# Fitting a minibinder to an oxidoreductase domain

The surface this binder covered was a patch of largely hydrophobic strands, flanked by a helix and by loops carrying charged side chains. It belongs to a Gfo/Idh/MocA-like oxidoreductase N-terminal domain-containing protein from Mycolicibacterium.

Target sequence: MSDLRVAVLGVGVMGADHVARISSRISGARVTVVNDFVTEKAEQIASETPGCRAVSDPLDAIADSDVDAVVLATPGSTHEKQLLACLEHAKPVMCEKPLTTDVSTSLEIVRREAELARPLIQVGFMRRFDEEYMALKTLLDSGELGAPLVMH

Starting 70-residue binder: GPRELTLEEYIDFQVAFAFLFMLEPTDEEYEEARRLLRETYRRLEREGASPREIWRELRRVIRDFYERHQ

Backbone model:
């Protein structure tokens, strides 16, 4: 069985660590694509990672039929477009917190994911199962928008 | 339409993402986690669980596994 081909978007400290761990410590997956808005960072990581290339546009990585799953370690302000692209292309994605930087945007993403047969988005790996995500889902299920949610 | 991952690929995704947060995972732990998720899936399938219930349980099981191996 071939490994999952993973794109890691954002290769600062956390993203670079994800690349290293997937490449050397995790069976069943390998990193084939990296991206960073600081092009030099992505190129350096790609040169150190066998079979990996740097791409200039994170949305091209998500749309690529040769990418099976995505890790988002980009700034939270960029997550909306990237998460929506992952949903559109049915790509499993691990997204570093926050989901997005805006409550209304986060609600739309949760709504879009809820229409799918299988969950695709994981937001970090918390002691409690993704409290922010579950709170947003509860709000959507209630039909009540604008009710205060405390997002910490 | 978009390619749907096989069960094995989805299990690999679940295990890989959980293991990103472990300090020193071993090959034995990795294989045990995969075996556990496969067993859980097959049991729930035989019991007639819905796809949504199965995926919820798989996420719970891998989270519990991660917590036990901290």
């Amino acid at each position: 069985m071939s490994d999952l081909r993973v794109a890691v978007l954002g290769v600062g400290v956390m993203g670079a660590d994800h690349v290293a761990r997937i490449s050397s410590r995790i069976s069943g997956a390998r990193v084939t694509v990296v991206n960073d808005f600081v092009t030099e960072k992505a190129e350096q990581i790609a040169s150190e990672t066998p079979g990996c290339r740097a791409v200039s546009d994170p949305l091209d990585a998500i749309a690529d039929s040769d990418v099976d799953a995505v890790v988002l370690a980009t700034p939270g302000s960029t997550h909306e477009k990237q998460l929506l692209a992952c949903l559109e292309h049915a790509k499993p994605v691990m997204c570093e917190k926050p989901l997005t930087t805006d409550v209304s945007t986060s609600l739309e993403i949760v709504r879009r994911e809820a229409e799918l047969a299988r969950p695709l988005i994981q937001v970090g790996f918390m002691r409690r199962f993704d409290e922010e995500y579950m709170a947003l889902k509860t709000l959507l299920d209630s039909g009540e928008l604008g009710a205060p949610l405390v997002m910490h | 339409g978009p390619r749907e991952l096989t069960l094995e690929e989805y299990i690999d995704f679940q295990v890989a993402f959980a293991f990103l947060f472990m300090l020193e995972p071993t090959d034995e732990e990795y294989e045990e986690a995969r075996r556990l998720l496969r067993e859980t899936y097959r049991r729930l399938e035989r019991e007639g669980a819905s796809p949504r219930e199965i995926w919820r349980e798989l996420r719970r099981v891998i989270r519990d596994f991660y917590e036990r191996h901290q």

Every structure here was modelled, and every verdict on binding is a prediction drawn from the modelled interface, not a measurement. In each trial, a script made swaps in the baseline, the best binder so far.

## The strands and their bordering loops

Trial 1 made F17Q in the binder's first helix, where Phe17 lay against target Val71, Val93 and Met94. The swap was predicted to be harmless, but was not kept. Gln17 retained Met94 and reached target Gln122, perhaps offsetting the lost hydrophobic contact.

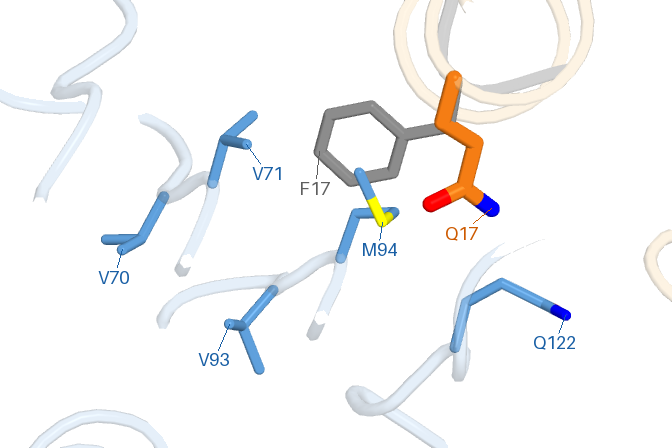
F17Q beside target Val71, Val93, Met94 and Gln122, with the old side chain gray, the new one orange and target residues blue. The close-ups each come from a single predicted structure, whose polar contacts are dashed; the description keeps to bonds found in a majority of the models.

Trial 2 combined E24Q and R34A. Binder Glu24 had no steady partner, and Arg34 only grazed target Met1. The modelled interaction got much weaker, and the binder could not be placed reliably. Those sparse contacts did not explain the loss.

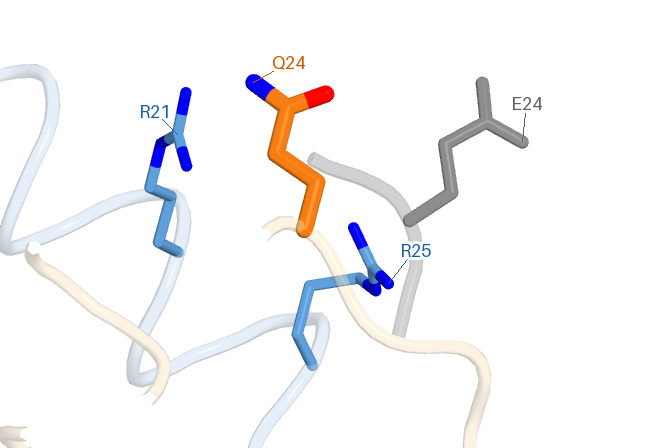
E24Q near target Arg21 and Arg25.

Trial 3 paired L5N with R63L. Binder Leu5 touched target Pro92 and made a backbone hydrogen bond to Arg118, while binder Arg63 rested on target Phe129. The pair came out behind in the prediction, with an uncertain pose. Polar asparagine may have suited the proline poorly.

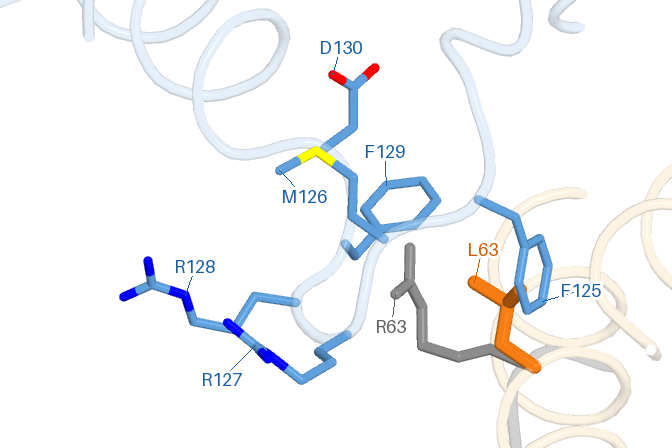
R63L near target Phe129, with the variant laid onto the earlier pose.

## The flanking helix and nearby surface

Trial 4 made L20F and M22Q. Binder Leu20 nestled among target His18, Ile22 and Ile26, and both old residues hydrogen-bonded through their backbones to target Arg21. The variant was predicted to bind more weakly. The binder shifted, putting Phe20 against target Arg25 and Ile26, and Gln22 against target Phe125. The ring may have been too bulky for leucine's niche.

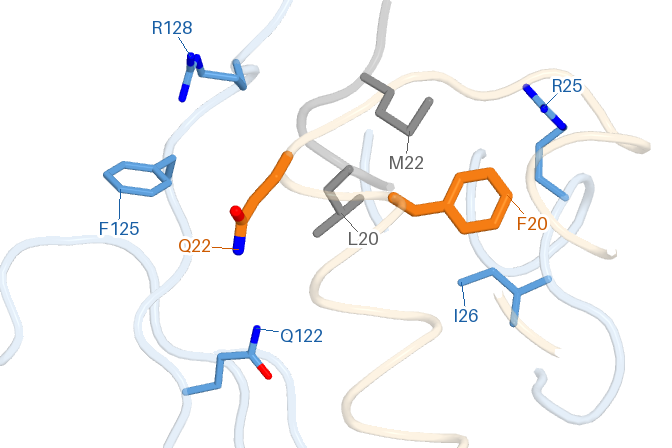
L20F and M22Q near target Arg25, Ile26 and Phe125, with the old binder laid onto the new pose.

Trial 5 brought D12S, A18L and R59F. Binder Asp12 touched target Leu4, Ala18 had no steady contact, and Arg59 lay on target Gln122 and Phe129. Predicted binding hardly changed, so the baseline stayed. Ser12 met target Gly28, Leu18 brushed target Phe125, and Phe59 kept Gln122, apparently an even trade.

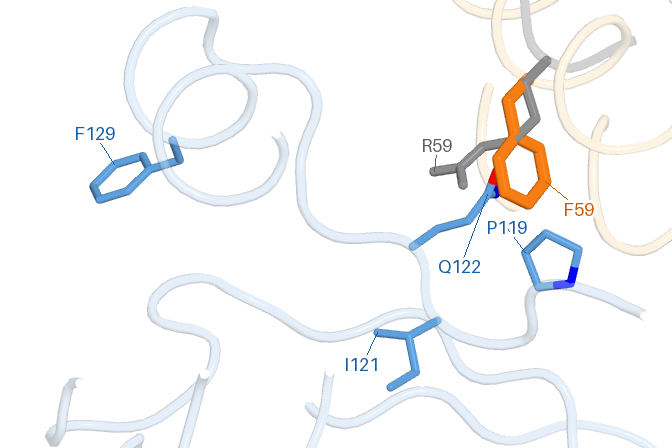
R59F beside target Gln122 and Phe129.

Trial 6 made E8M and F19V, at positions touching target Met1 and Ile26, respectively. Together they were predicted to diminish binding. No dependable pose emerged, though the shorter valine might have struggled to reach Ile26.

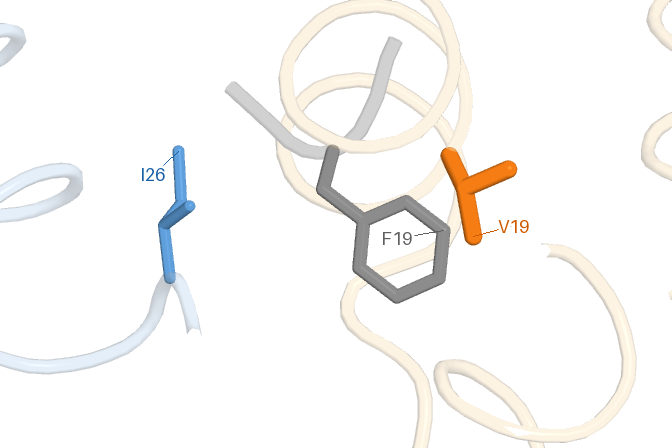
F19V beside target Ile26.

Trial 7 combined E8I, L20F and R63Y. On the target, the old glutamate touched Met1, the leucine His18, Ile22 and Ile26, and the arginine Phe129. The modelled interaction got weaker and the placement became doubtful. This second setback with L20F cast suspicion on the ring, though neither trial isolated it.

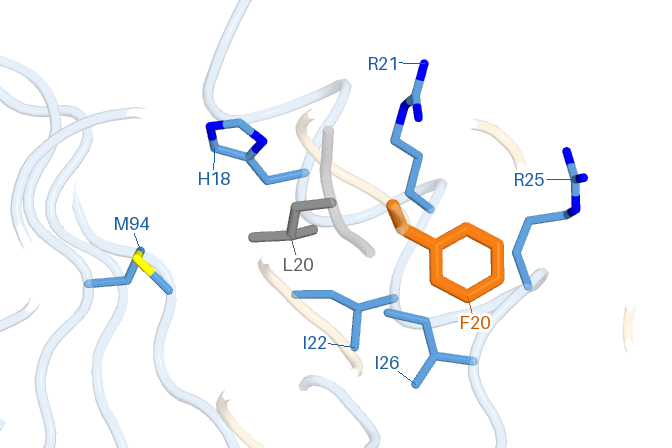
L20F among target His18, Ile22 and Ile26.

## Around the binder's N-terminus

Trial 8 made L5N, Y10A and W55Y. Binder Leu5 and Tyr10 engaged target Arg118, Tyr10 hydrogen-bonded to the backbone of target Pro119, and Trp55 leaned on that proline. The set was predicted to be very harmful. The pose was unresolved, plausibly because several holds on one target loop were disturbed together.

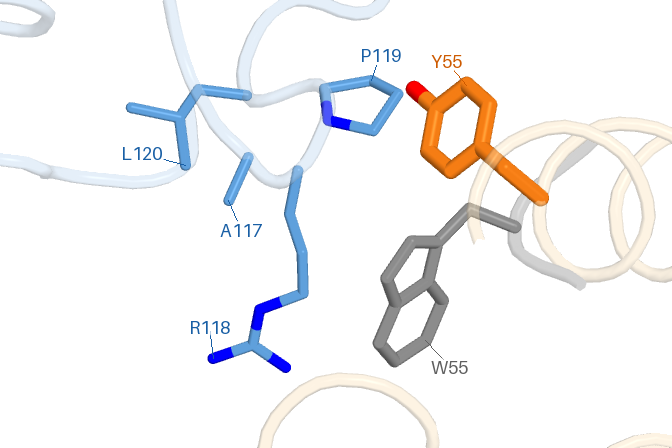
W55Y near target Arg118 and Pro119, with the variant laid onto the earlier pose.

Trial 9 tested E9M, where binder Glu9 only skimmed target Leu4. It came out level in the prediction and was not kept. Met9 settled against target Leu4 and Asp68, but contacts lost elsewhere may have cancelled any gain.

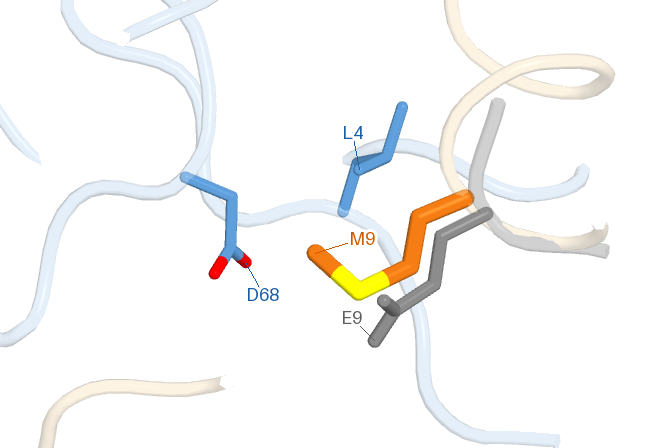
E9M beside target Leu4 and Asp68.

Trial 10 paired R3K with A18K. Binder Arg3 formed a salt bridge with target Asp68, close to the like charge of target Arg5; binder Ala18 lacked a steady partner. The variant was predicted to bind far more weakly and had no trustworthy pose. Lysine might have bridged less well at position 3, or brought charge too near hydrophobic surface at 18.

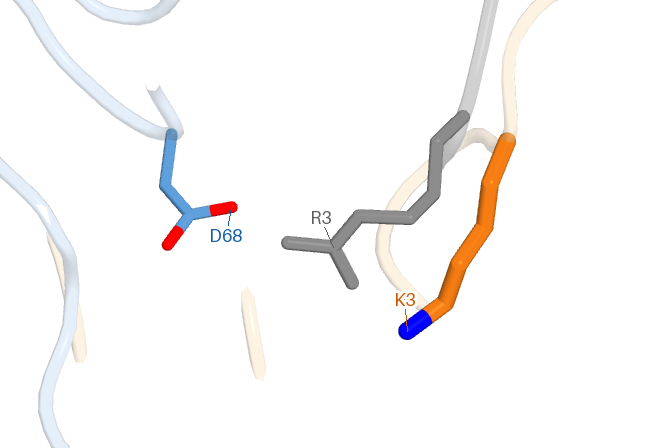
R3K near target Asp68, with the variant laid onto the earlier pose.

Trial 11 made L5I, E9D and E24A. The leucine contacted target Pro92 and Arg118, while the two glutamates touched little or nothing. The swaps were predicted to be harmful. With the placement uncertain, the contacts offered no clear explanation.

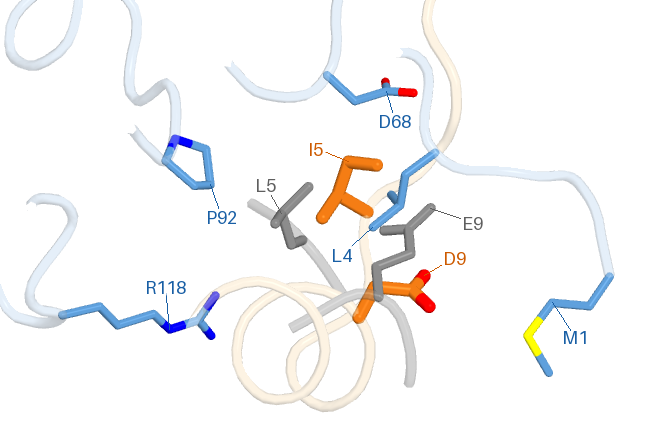
L5I and E9D near target Leu4, Asp68, Pro92 and Arg118.

## The face of the binder's first helix

Trial 12 tested F13L, where binder Phe13 sat on target Pro92 and Val93. The variant was predicted to bind more tightly and became the baseline. Leu13 kept Pro92 and reached target Leu4 and Ala69, while binder Arg59 gained a hydrogen bond to the backbone of target Ile121. The smaller hydrophobic side chain probably let the helix sit more comfortably on the strands.

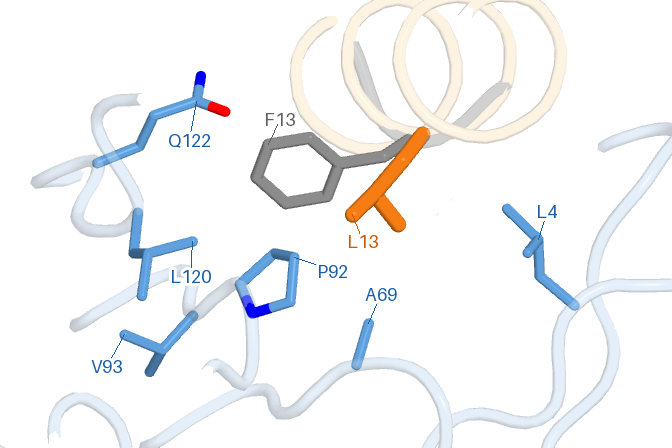
F13L among target Leu4, Ala69, Pro92 and Val93.

Trial 13 combined L20M and P51E. Binder Leu20 now lay against target His18 and Ile22, while Pro51, in the binder's third helix, had no steady contact. The pair was predicted to boost binding, and both were carried forward. Met20 kept those partners and extended to target Val71 and Met94, whereas Glu51 merely brushed target Arg118. Methionine's flexible reach was a plausible cause, though its effect was not isolated.

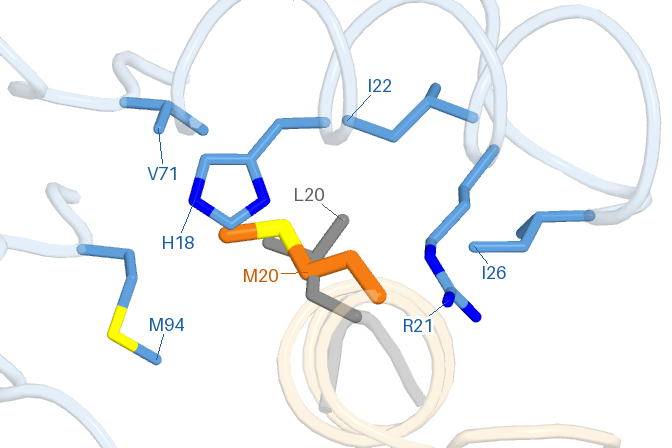
L20M among target His18, Ile22, Val71 and Met94.

Trial 14 made P2V, M20A and M22D. Binder Pro2 touched target Ala90, Met20 spanned the target's helix and strands, and the Met22 backbone bonded to target Arg21. The variant came out far behind in the prediction. Val2 met target His89 and Asp22 formed a salt bridge with target Arg127, but Ala20 lost target His18, Val71 and Met94. The new charge pair apparently could not make up for an emptied hydrophobic niche.

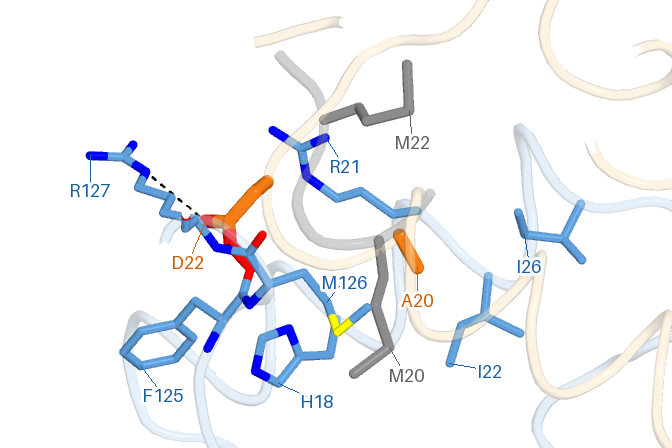
M20A and M22D near target His18, Arg21, Ile22 and Arg127.

Trial 15 paired V15Y with F17Q. Binder Val15 had no steady partner, and Phe17 touched target Val93, Met94 and Gln122. The modelled interaction got far weaker, leaving no reliable pose. Since F17Q alone had been tolerated, the bulky tyrosine was a suspect, but the altered baseline might also have depended more on Phe17.

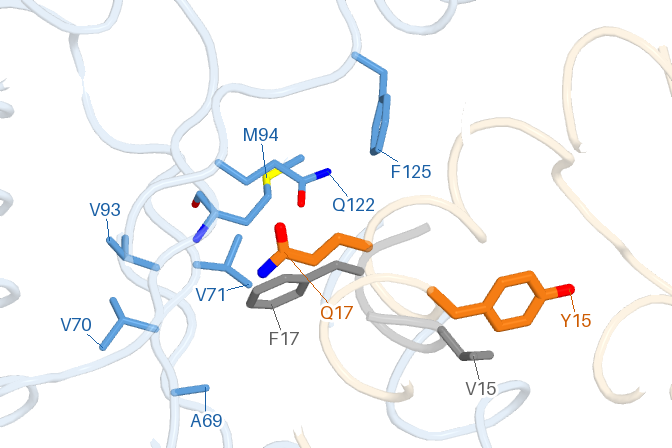
F17Q and V15Y near target Val71, Val93, Met94 and Gln122.

## The rim of the interface

Trial 16 made E4L, Y30L and E67V. Binder Glu4 lay on target Arg118, Tyr30 touched target Ile26 and hydrogen-bonded to Ser27, and binder Glu67 formed a salt bridge with target Arg127. The set was predicted to be helpful and was kept. Leu4 stayed on Arg118, Leu30 only grazed target Arg25, and Val67 had no steady contact. Binder Leu5 gained packing on target Pro92, and Phe19 on target Arg21 and Arg25, which may have outweighed the lost polar bonds.

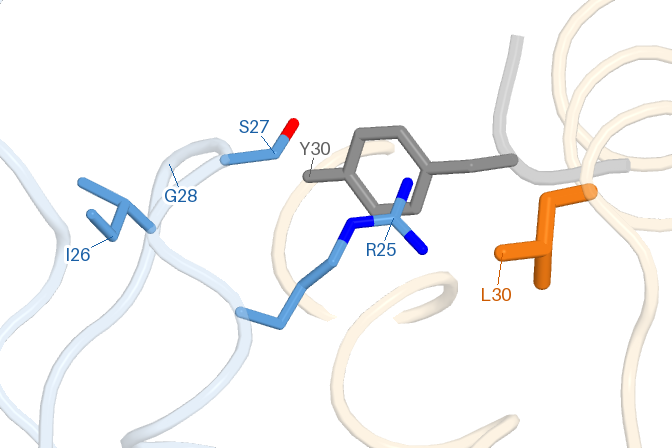
Y30L near target Arg25, Ile26 and Ser27.

## What this target wants

The best design came from trial 16 and carried E4L, F13L, L20M, Y30L, P51E and E67V. It was predicted to bind far more tightly than the start, with a confidently modelled interface.

Final sequence: GPRLLTLEEYIDLQVAFAFMFMLEPTDEELEEARRLLRETYRRLEREGASEREIWRELRRVIRDFYVRHQ

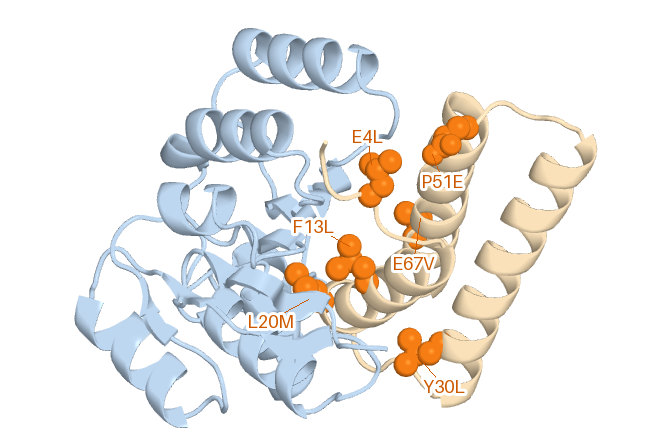
The final complex, with the target pale blue, the binder pale orange and side chains that differ from the start as orange spheres.

The predictions favored a hydrophobic face on the binder's first helix, with carefully sized side chains. Leucine suited position 13, against target Leu4, Ala69 and Pro92, and was the only gain traced to a single swap. At position 20, the best designs had a long, flexible methionine spanning target His18, Val71 and Met94. Binder Phe17 and Phe21 completed the cover over target Met94, although glutamine was tolerated at 17 in the starting design.

Around that core, the favored binder kept Arg3 paired with target Asp68, Leu5 on target Pro92, and Trp55 on target Arg118. Its Arg52, Arg56 and Arg59 hydrogen-bonded to the target backbone between Ala114 and Ile121, and Arg59 also formed a salt bridge with target Glu113.

The predictions disfavored designs with phenylalanine or alanine at binder position 20, replacements for Leu5, or lysines at 3 and 18, though all of these came with other swaps. Designs altered at positions with little contact, such as 15, 24 and 34, also fell behind, so those were not safe to treat as free. Overall, well-fitted hydrophobic packing appeared to count for more than extra salt bridges at the rim.